# Antibody Fv design against a DUF3892 domain-containing protein

The target is a DUF3892 domain-containing protein from Bacillota, whose residues are written without a prefix: MEKEQFVAVRRNSDGDLIAFKSNTGKEYDYETAKELCEQGLISNAQTFKGKGGGTYIRGIVDGDKDNNLSNLPTF

The starting Fv has heavy (H:) and light (L:) chains, each numbered sequentially: VH: EVQLVQSGAEVKKPGESLKISCKGSGYSAIFSEIAWVRQMPGKGLEWMGMIVPLESIIRYSPSFQGQVTISADKSITTAYLQWSSLKASDTAMYYCARTRNGLDDVLAYWGQGTLVTVSS VL: DIVMTQTPLSSPVTLGQPASISCRSSQSLLDEDGDNELSWLQQRPGQPPRLLIYKASNRFSGVPDRFSGSGAGTDFTLKISRVEAEDVGVYYCMQSGQALRTFGGGTKVEIK

Modelled complex:
């Protein structure tokens, strides 16, 4: 099963990540991107749980935790 | 930099209800944890509780459980703090604060505060 | 609840001299990722709190490098290398090791 990879991000004026573009050209809002990550369908991102119980998207590099999705170009 | 814009100052009498608001800039405020923090006159900071609007997660500090209601309206990116019956001891500054989306549990962005004065 | 104890309560400082603020927690703030979940906030007179330091030692964006944090586990320190007039205010430590955040009692920094 071939996974997609996030290749670009959209940010709001506060710098928060609000949308993602995959290597297939598809664009996902934050909610959909999170679901795809939960399902293991994104190769360079995963979900994690904050202390308050919320679920968030975090980048991964070579299997290591890396929340550096902000290094992706914007669209 | 985050713009959390809170509703204006309130002057109330004991027994009245009140709902104050905290509006986040843009869509991402519904993904973050939004917390309410009380500062009584001349006192320190007290965490009251939080909401994650997207997931409908609400938590209260034990000291505030049953004393206030935290809610949100995702369509207008706004969190609320409300009292059904105010007491003079509710006189305080109330701040909202939020975490950075997807980064950590740190309350990084703070609203300007809403002063609530409850007096006879 | 994690109890946060700050000292001193008040820190009058000569302009241009250093200041040091201590924060102790009732239990370790070291999490499973190896991060110490301790933040420092500044509240200038008449203003809301703002974040200075997170995860014990990381400066938040836009914070001058005269602010530094150190410590681990239960013992943490905020230092201001050269106090400026704009640094007057109350400083709070805050733990984020649990959903229920708690704050230290605050340290007032003032120019003498």
């Amino acid at each position: 099963m071939e996974k997609e990879q996030f290749v670009a991000v959209r940010r709001n004026s506060d710098g928060d990540l609000i949308a993602f573009k995959s290597n297939t050209g598809k664009e996902y809002d934050y909610e959909t991107a999170k679901e795809l990550c939960e399902q293991g369908l994104i190769s360079n991102a995963q979900t994690f749980k904050g202390k308050g119980g919320g679920t968030y998207i975090r980048g991964i590099v070579d299997g290591d935790k890396d929340n550096n999705l902000s290094n992706l170009p914007t669209f | 930099e985050v713009q959390l814009v809170q509703s204006g100052a309130e002057v109330k009498k004991p027994g009245e209800s009140l709902k104050i608001s905290c509006k986040g800039s843009g869509y991402s405020a519904i993904f973050s944890e939004i917390a309410w923090v009380r500062q009584m006159p001349g006192k320190g900071l007290e965490w009251m509780g939080m909401i994650v609007p997207l997931e409908s997660i609400i938590r209260y500090s034990p000291s505030f459980q049953g004393q206030v209601t935290i809610s949100a309206d995702k369509s207008i990116t706004t969190a609320y703090l409300q009292w059904s019956s105010l007491k003079a001891s509710d006189t305080a500054m109330y701040y909202c604060a939020r975490t950075r989306n997807g980064l950590d549990d740190v309350l990084a962005y703070w609203g300007q505060g809403t002063l609530v004065t409850v007096s006879s | 609840d994690i109890v946060m104890t700050q000292t001193p309560l008040s820190s009058p400082v000569t302009l241009g001299q250093p200041a040091s603020i201590s924060c102790r927690s009732s239990q370790s703030l070291l999490d499973e990722d190896g991060d110490n979940e301790l933040s420092w906030l500044q509240q200038r007179p008449g203003q809301p709190p703002r974040l200075l330091i997170y995860k014990a030692s990381n400066r938040f964006s836009g914070v001058p490098d005269r602010f530094s944090g150190s410590g681990a586990g239960t013992d943490f320190t905020l230092k201001i290398s050269r106090v400026e007039a704009e640094d007057v205010g109350v400083y709070y430590c805050m733990q984020s090791g649990q959903a229920l955040r708690t704050f230290g009692g605050g340290t007032k920094v003032e120019i003498k």

All structures and binding effects described here are computed predictions, not measurements.

## CDR-H2 and the CDR3 loops

The first trial, H:R59L + H:R98S, is predicted to diminish binding. In the starting design, H:R59 hydrogen-bonds to the backbone of target G52, and H:R98 forms salt bridges with D14 and D16. The variant cannot be placed reliably on the target. Losing these arginine interactions is a plausible cause, though the replacements cannot be judged separately.

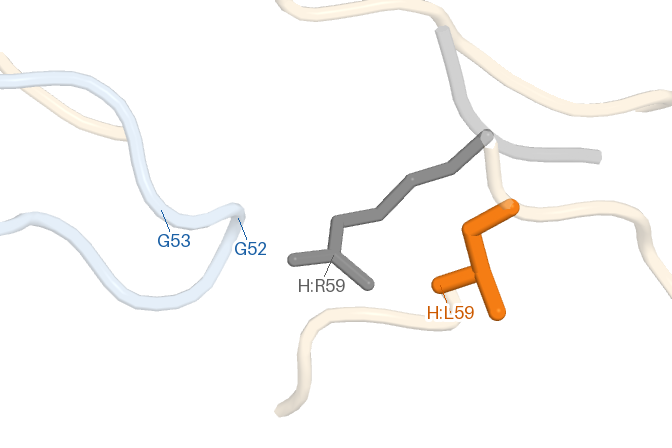
H:R59L beside target G52 and G53, with the old side chain gray, the new one orange and target residues blue. Each close-up shows one of several predicted models, with close polar atoms joined by dashes; the text goes by what most predictions agree on, which may be fewer bonds.

H:I57Y + L:A99F is also predicted to diminish binding. H:I57 rests on G53, while L:A99 grazes K51 and G52. No dependable model of the new complex emerges, but one or both aromatic rings may be too bulky so close to the target's backbone.

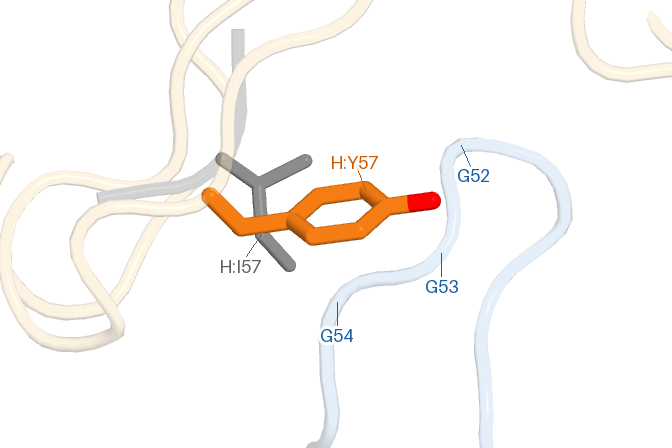
H:I57Y with target G52, G53 and G54.

With H:L54Y + L:A99T, predicted binding is essentially unchanged. The tyrosine keeps leucine's packing against E31 and adds a hydrogen bond, while the threonine bonds to the K51 backbone and touches G52. Losses elsewhere, including the salt bridge from L:D31 to K51, may cancel these gains.

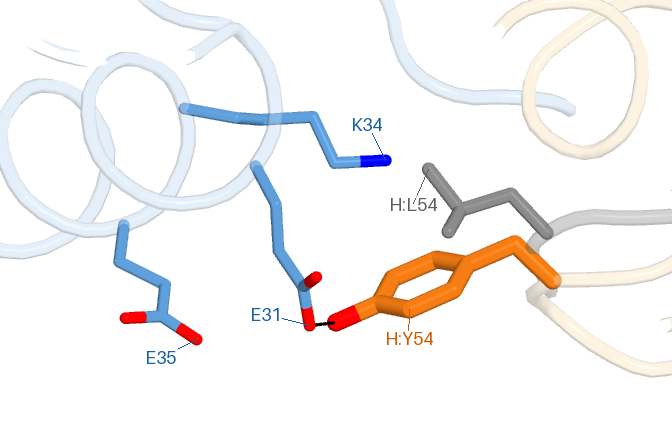
H:L54Y with target E31, K34 and E35.

L:Q98I makes little difference to predicted binding. Glutamine and isoleucine both only brush K51, which suggests that this position contributes little directly.

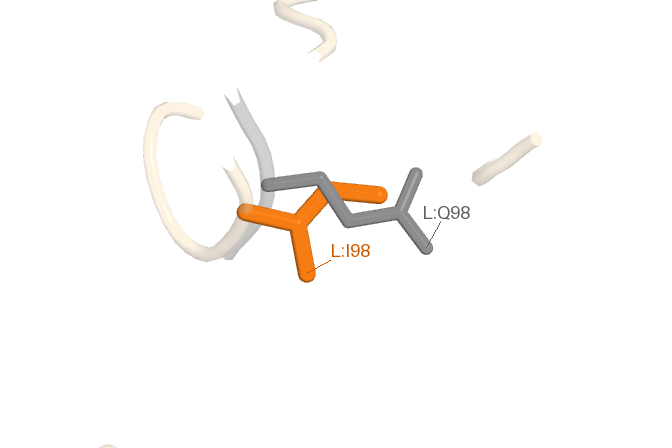
L:Q98I, with no target residue near enough to be drawn.

H:E55G + H:I57N is predicted to diminish binding sharply. H:E55 forms a salt bridge with K34 on the target helix, lies against G54 and T55, and hydrogen-bonds to T55. Glycine has no side chain for these jobs, and asparagine puts a polar group where H:I57 covers G53. Either could matter, but the variant has no trustworthy pose to inspect.

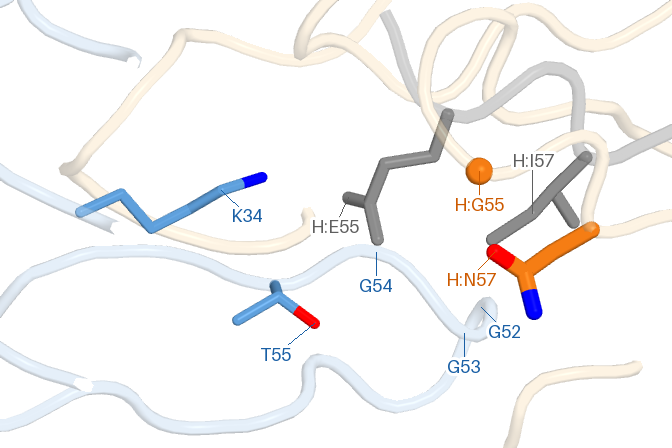
H:E55G + H:I57N with target K34 and G52 through T55.

Predicted binding holds steady with H:R100H. The arginine skims D16, and the histidine stays similarly peripheral along D14, G15 and D16. Added packing of H:D104 against F48 and Y56 brings no clear benefit, and the starting Fv remains the best design so far.

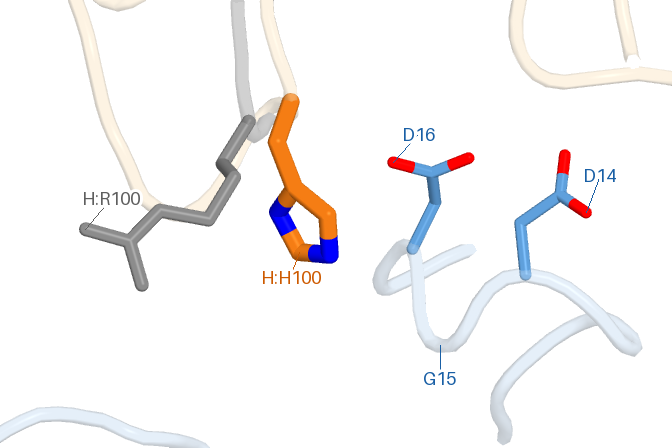
H:R100H with target D14, G15 and D16.

## CDR-H1 and CDR-L3

H:S28I is predicted to boost binding. Serine hydrogen-bonds to N12 and D16. Isoleucine gives up those bonds but keeps touching D16 and extends to I18 and Y30. Covering these hydrophobic side chains appears to be worth more than the polar contacts, even though H:D105 also loses its salt bridge to K51. The replacement is carried forward.

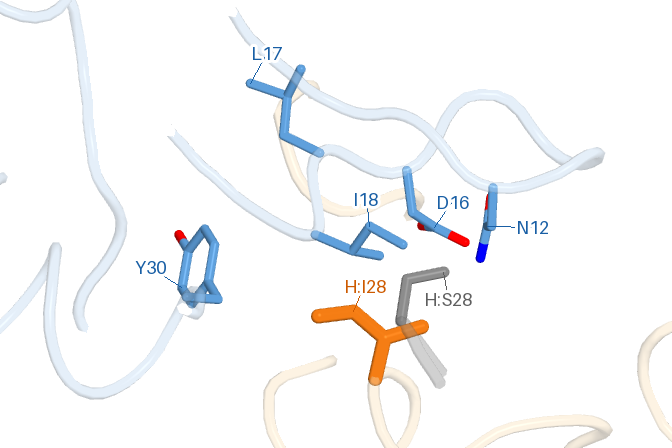
H:S28I with target N12, D16, I18 and Y30.

On that background, H:I28L is predicted to diminish binding. Leucine retains contact with I18 but lets go of D16 and Y30. Since the two side chains are isomers, the site seems to select for shape as well as hydrophobicity.

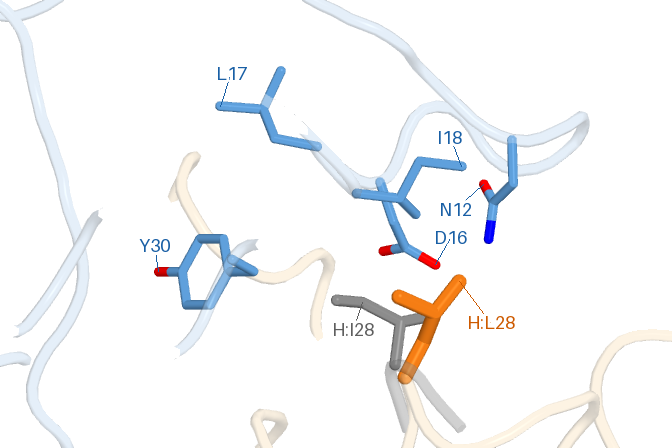
H:I28L with target D16, I18 and Y30.

The pair H:I28V + L:R101N is likewise predicted to diminish binding. Valine branches like isoleucine and still meets D16 and I18, but it is shorter and misses Y30. In the light chain, asparagine loses the arginine's packing against K51. The result fits a role for the Y30 contact, although this trial does not isolate it.

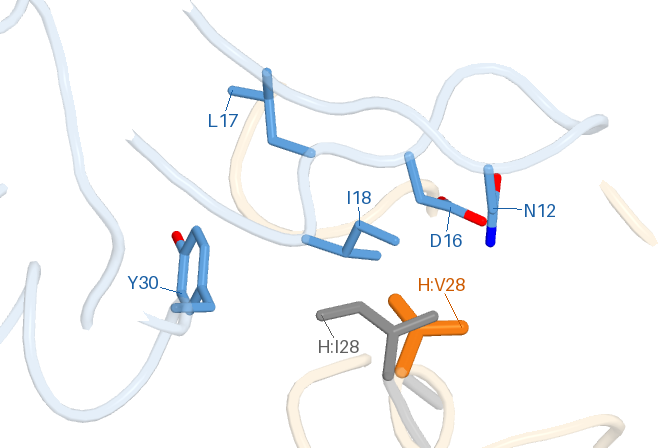
H:I28V with target D16, I18 and Y30.

For L:A99G, the prediction is diminished binding. Both residues make only glancing contact with K51 and G52, so the local contacts do not explain the drop. Glycine may loosen the loop, and elsewhere the L:E37 salt bridge to K51 and the H:N101 hydrogen bond to Y30 disappear.

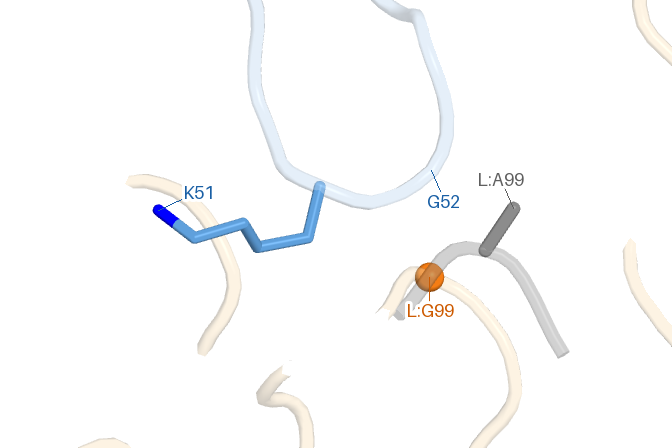
L:A99G with target K51 and G52.

## CDR-H3 and the surrounding loops

H:G102D is predicted to boost binding. Glycine makes no lasting contact, whereas aspartate forms a salt bridge with R11 and leans on L17. H:N101 now reaches L17 as well. The new charge pair probably outweighs any repulsion from H:R100, which also ends up near R11. H:G102D joins H:S28I in the best design so far.

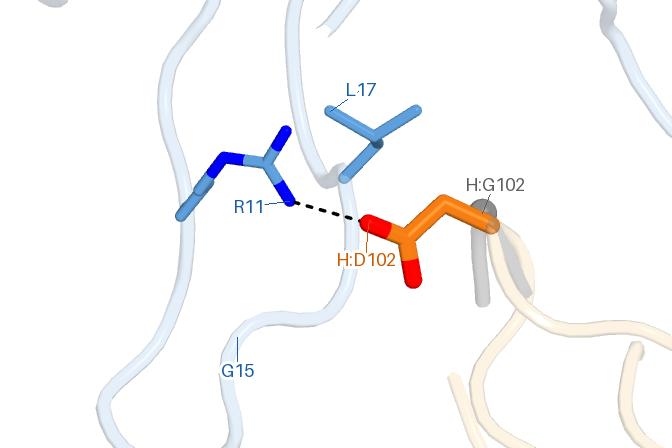
H:G102D with target R11, G15 and L17.

Together, H:N101E + L:R101Q are predicted to diminish binding greatly. H:N101 nestles among D16, L17 and Y30, hydrogen-bonding through its own backbone to D16 and through its side chain to the L17 backbone. Glutamate keeps only the Y30 contact, and neighboring H:D102 loses its salt bridge to R11. A longer, negative side chain may fit poorly beside D16. The light-chain glutamine, meanwhile, loses touch with K51.

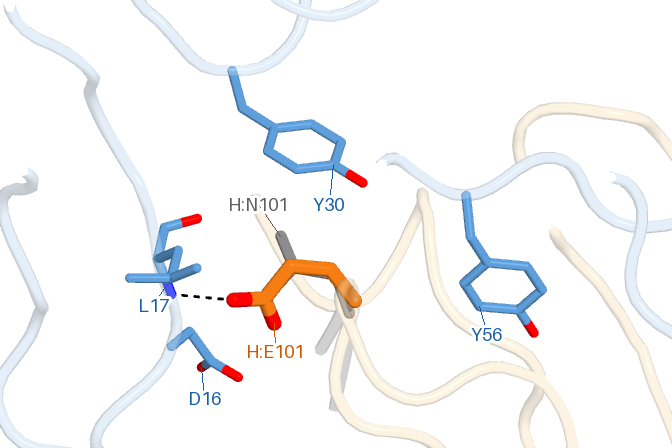
H:N101E with target D16, L17, Y30 and Y56.

Tried alone, L:R101Q leaves predicted binding about where it is. Packing against K51 is again lost, while H:D105 regains a salt bridge to that lysine. This points to H:N101E as the main cause of the previous result. The best design so far keeps L:R101.

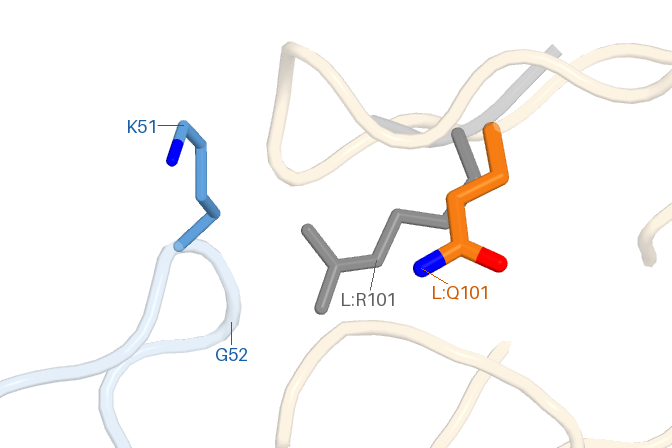
L:R101Q with target K51 and G52.

H:N101S + L:S96N is predicted to diminish binding severely. Serine at H:101 preserves the hydrogen bonds to D16 and L17 and still contacts Y30, but no longer packs against D16 or L17. Position L:96 hardly reaches K51 before or after. A looser fit at H:101 is a plausible explanation, though a light-chain effect cannot be excluded.

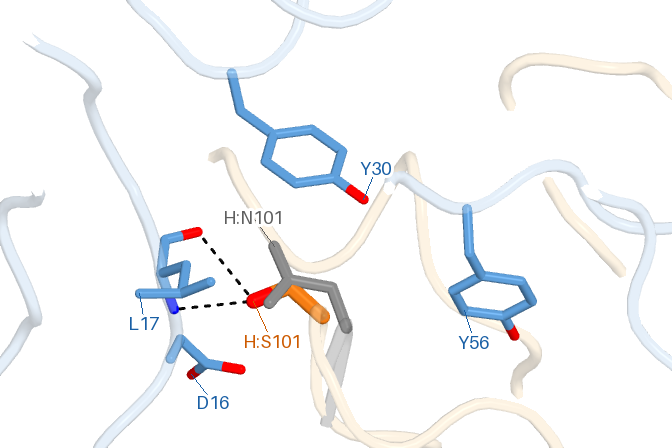
H:N101S with target D16, L17, Y30 and Y56.

With H:D102P, binding is predicted to diminish steeply. Proline still lies against L17 but cannot form the salt bridge with R11. Nearby, H:R100 loses its packing against G15, as does H:N101 against L17. The missing charge and proline's backbone constraints may both contribute.

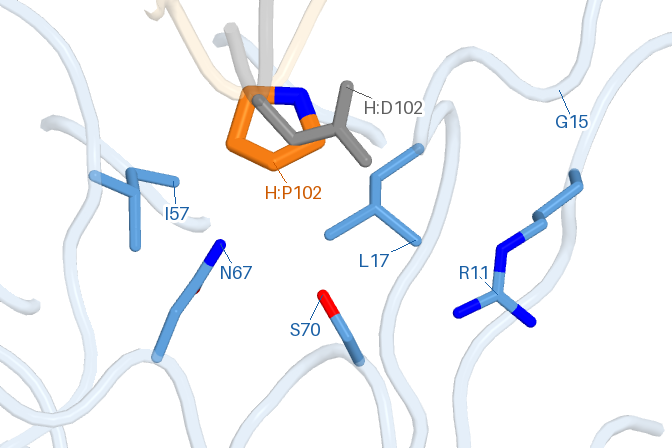
H:D102P with target R11, G15 and L17.

The combination H:E55D + H:D104P is predicted to boost binding. The shorter acid at H:55 keeps the salt bridge to K34 and the hydrogen bond to the T55 backbone, while shedding its other contacts with G54 and T55. At H:104, proline gives up a salt bridge to R58, stays against F48 and Y56, and adds G50. Its nonpolar ring may suit this aromatic surface and steady the loop, but neither replacement is tested alone. Both are carried forward.

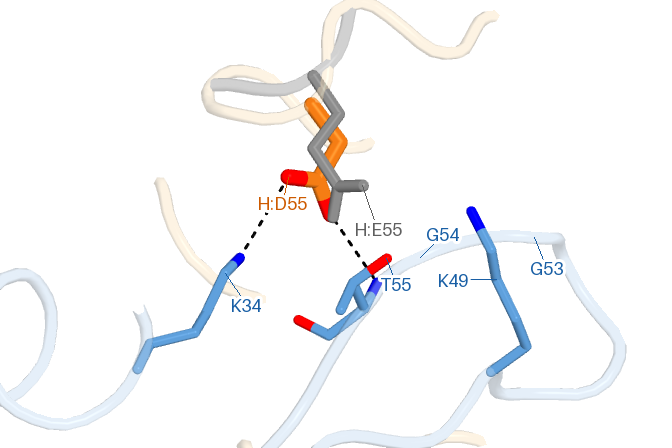
H:E55D with target K34, G54 and T55.

L:G97N has no appreciable effect on predicted binding. Asparagine, like glycine, stays at the fringe of K51, and the replacement is not kept.

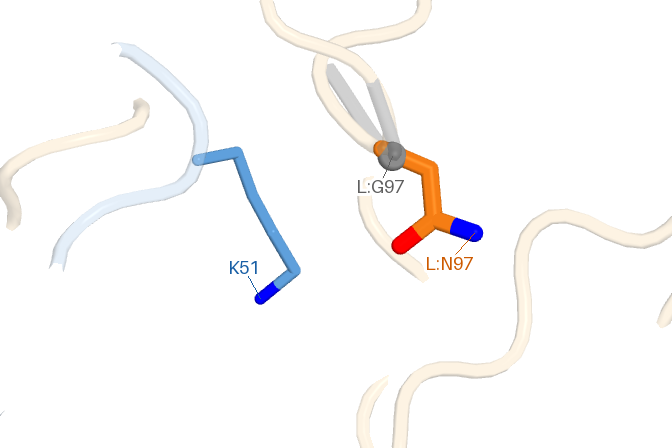
L:G97N with target K51.

## The interface as a whole

The best design overall carries H:S28I + H:E55D + H:G102D + H:D104P, which together are predicted to boost binding greatly over the starting Fv. Its sequence is: VH: EVQLVQSGAEVKKPGESLKISCKGSGYIAIFSEIAWVRQMPGKGLEWMGMIVPLDSIIRYSPSFQGQVTISADKSITTAYLQWSSLKASDTAMYYCARTRNDLPDVLAYWGQGTLVTVSS VL: DIVMTQTPLSSPVTLGQPASISCRSSQSLLDEDGDNELSWLQQRPGQPPRLLIYKASNRFSGVPDRFSGSGAGTDFTLKISRVEAEDVGVYYCMQSGQALRTFGGGTKVEIK

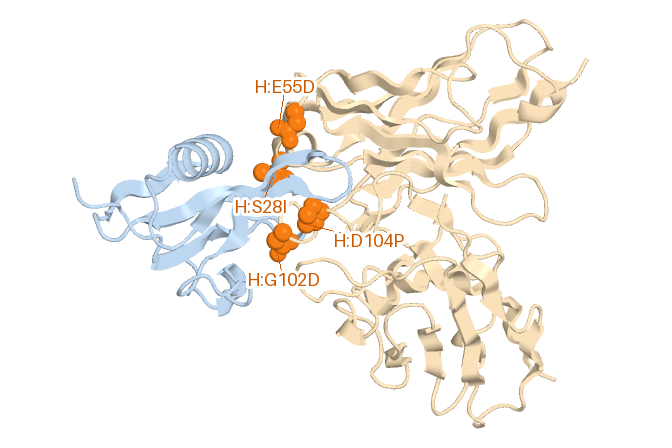
The whole final complex, with the target pale blue, the binder pale orange and side chains that differ from the start as orange spheres.

The predictions favor an interface carried mainly by the heavy chain, with closely fitted nonpolar residues on the target's hydrophobic patches. At H:28, isoleucine spans I18 and Y30, whereas serine, leucine and valine do not. Proline at H:104 covers F48 and Y56, although its predicted benefit is seen only alongside H:E55D.

Around these patches, the models favor complementary charge: aspartate at H:102 for R11, an acid at H:55 for K34, and arginine at H:98 for D14 and D16. The evidence for the last two comes from paired replacements. H:101 is best left as asparagine, a neutral residue that both packs against the target and bonds to its backbone. In the light chain, L:D31, L:D33 and L:D35 pair with K51, R58 and K65 respectively, though no trial varies them.

The predictions argue against glutamate at H:101, proline at H:102 and glycine at L:99. Less directly, they caution against serine at H:101, aromatic bulk at H:57 and L:99 together, and giving up the H:I57 and H:R59 contacts with G53 and G52. The replacements tried at H:100, L:97 and L:98 offer no predicted gain. Extra hydrogen bonds alone are a poor guide for this target, where the favored designs combine well-fitted side chains with well-placed charges.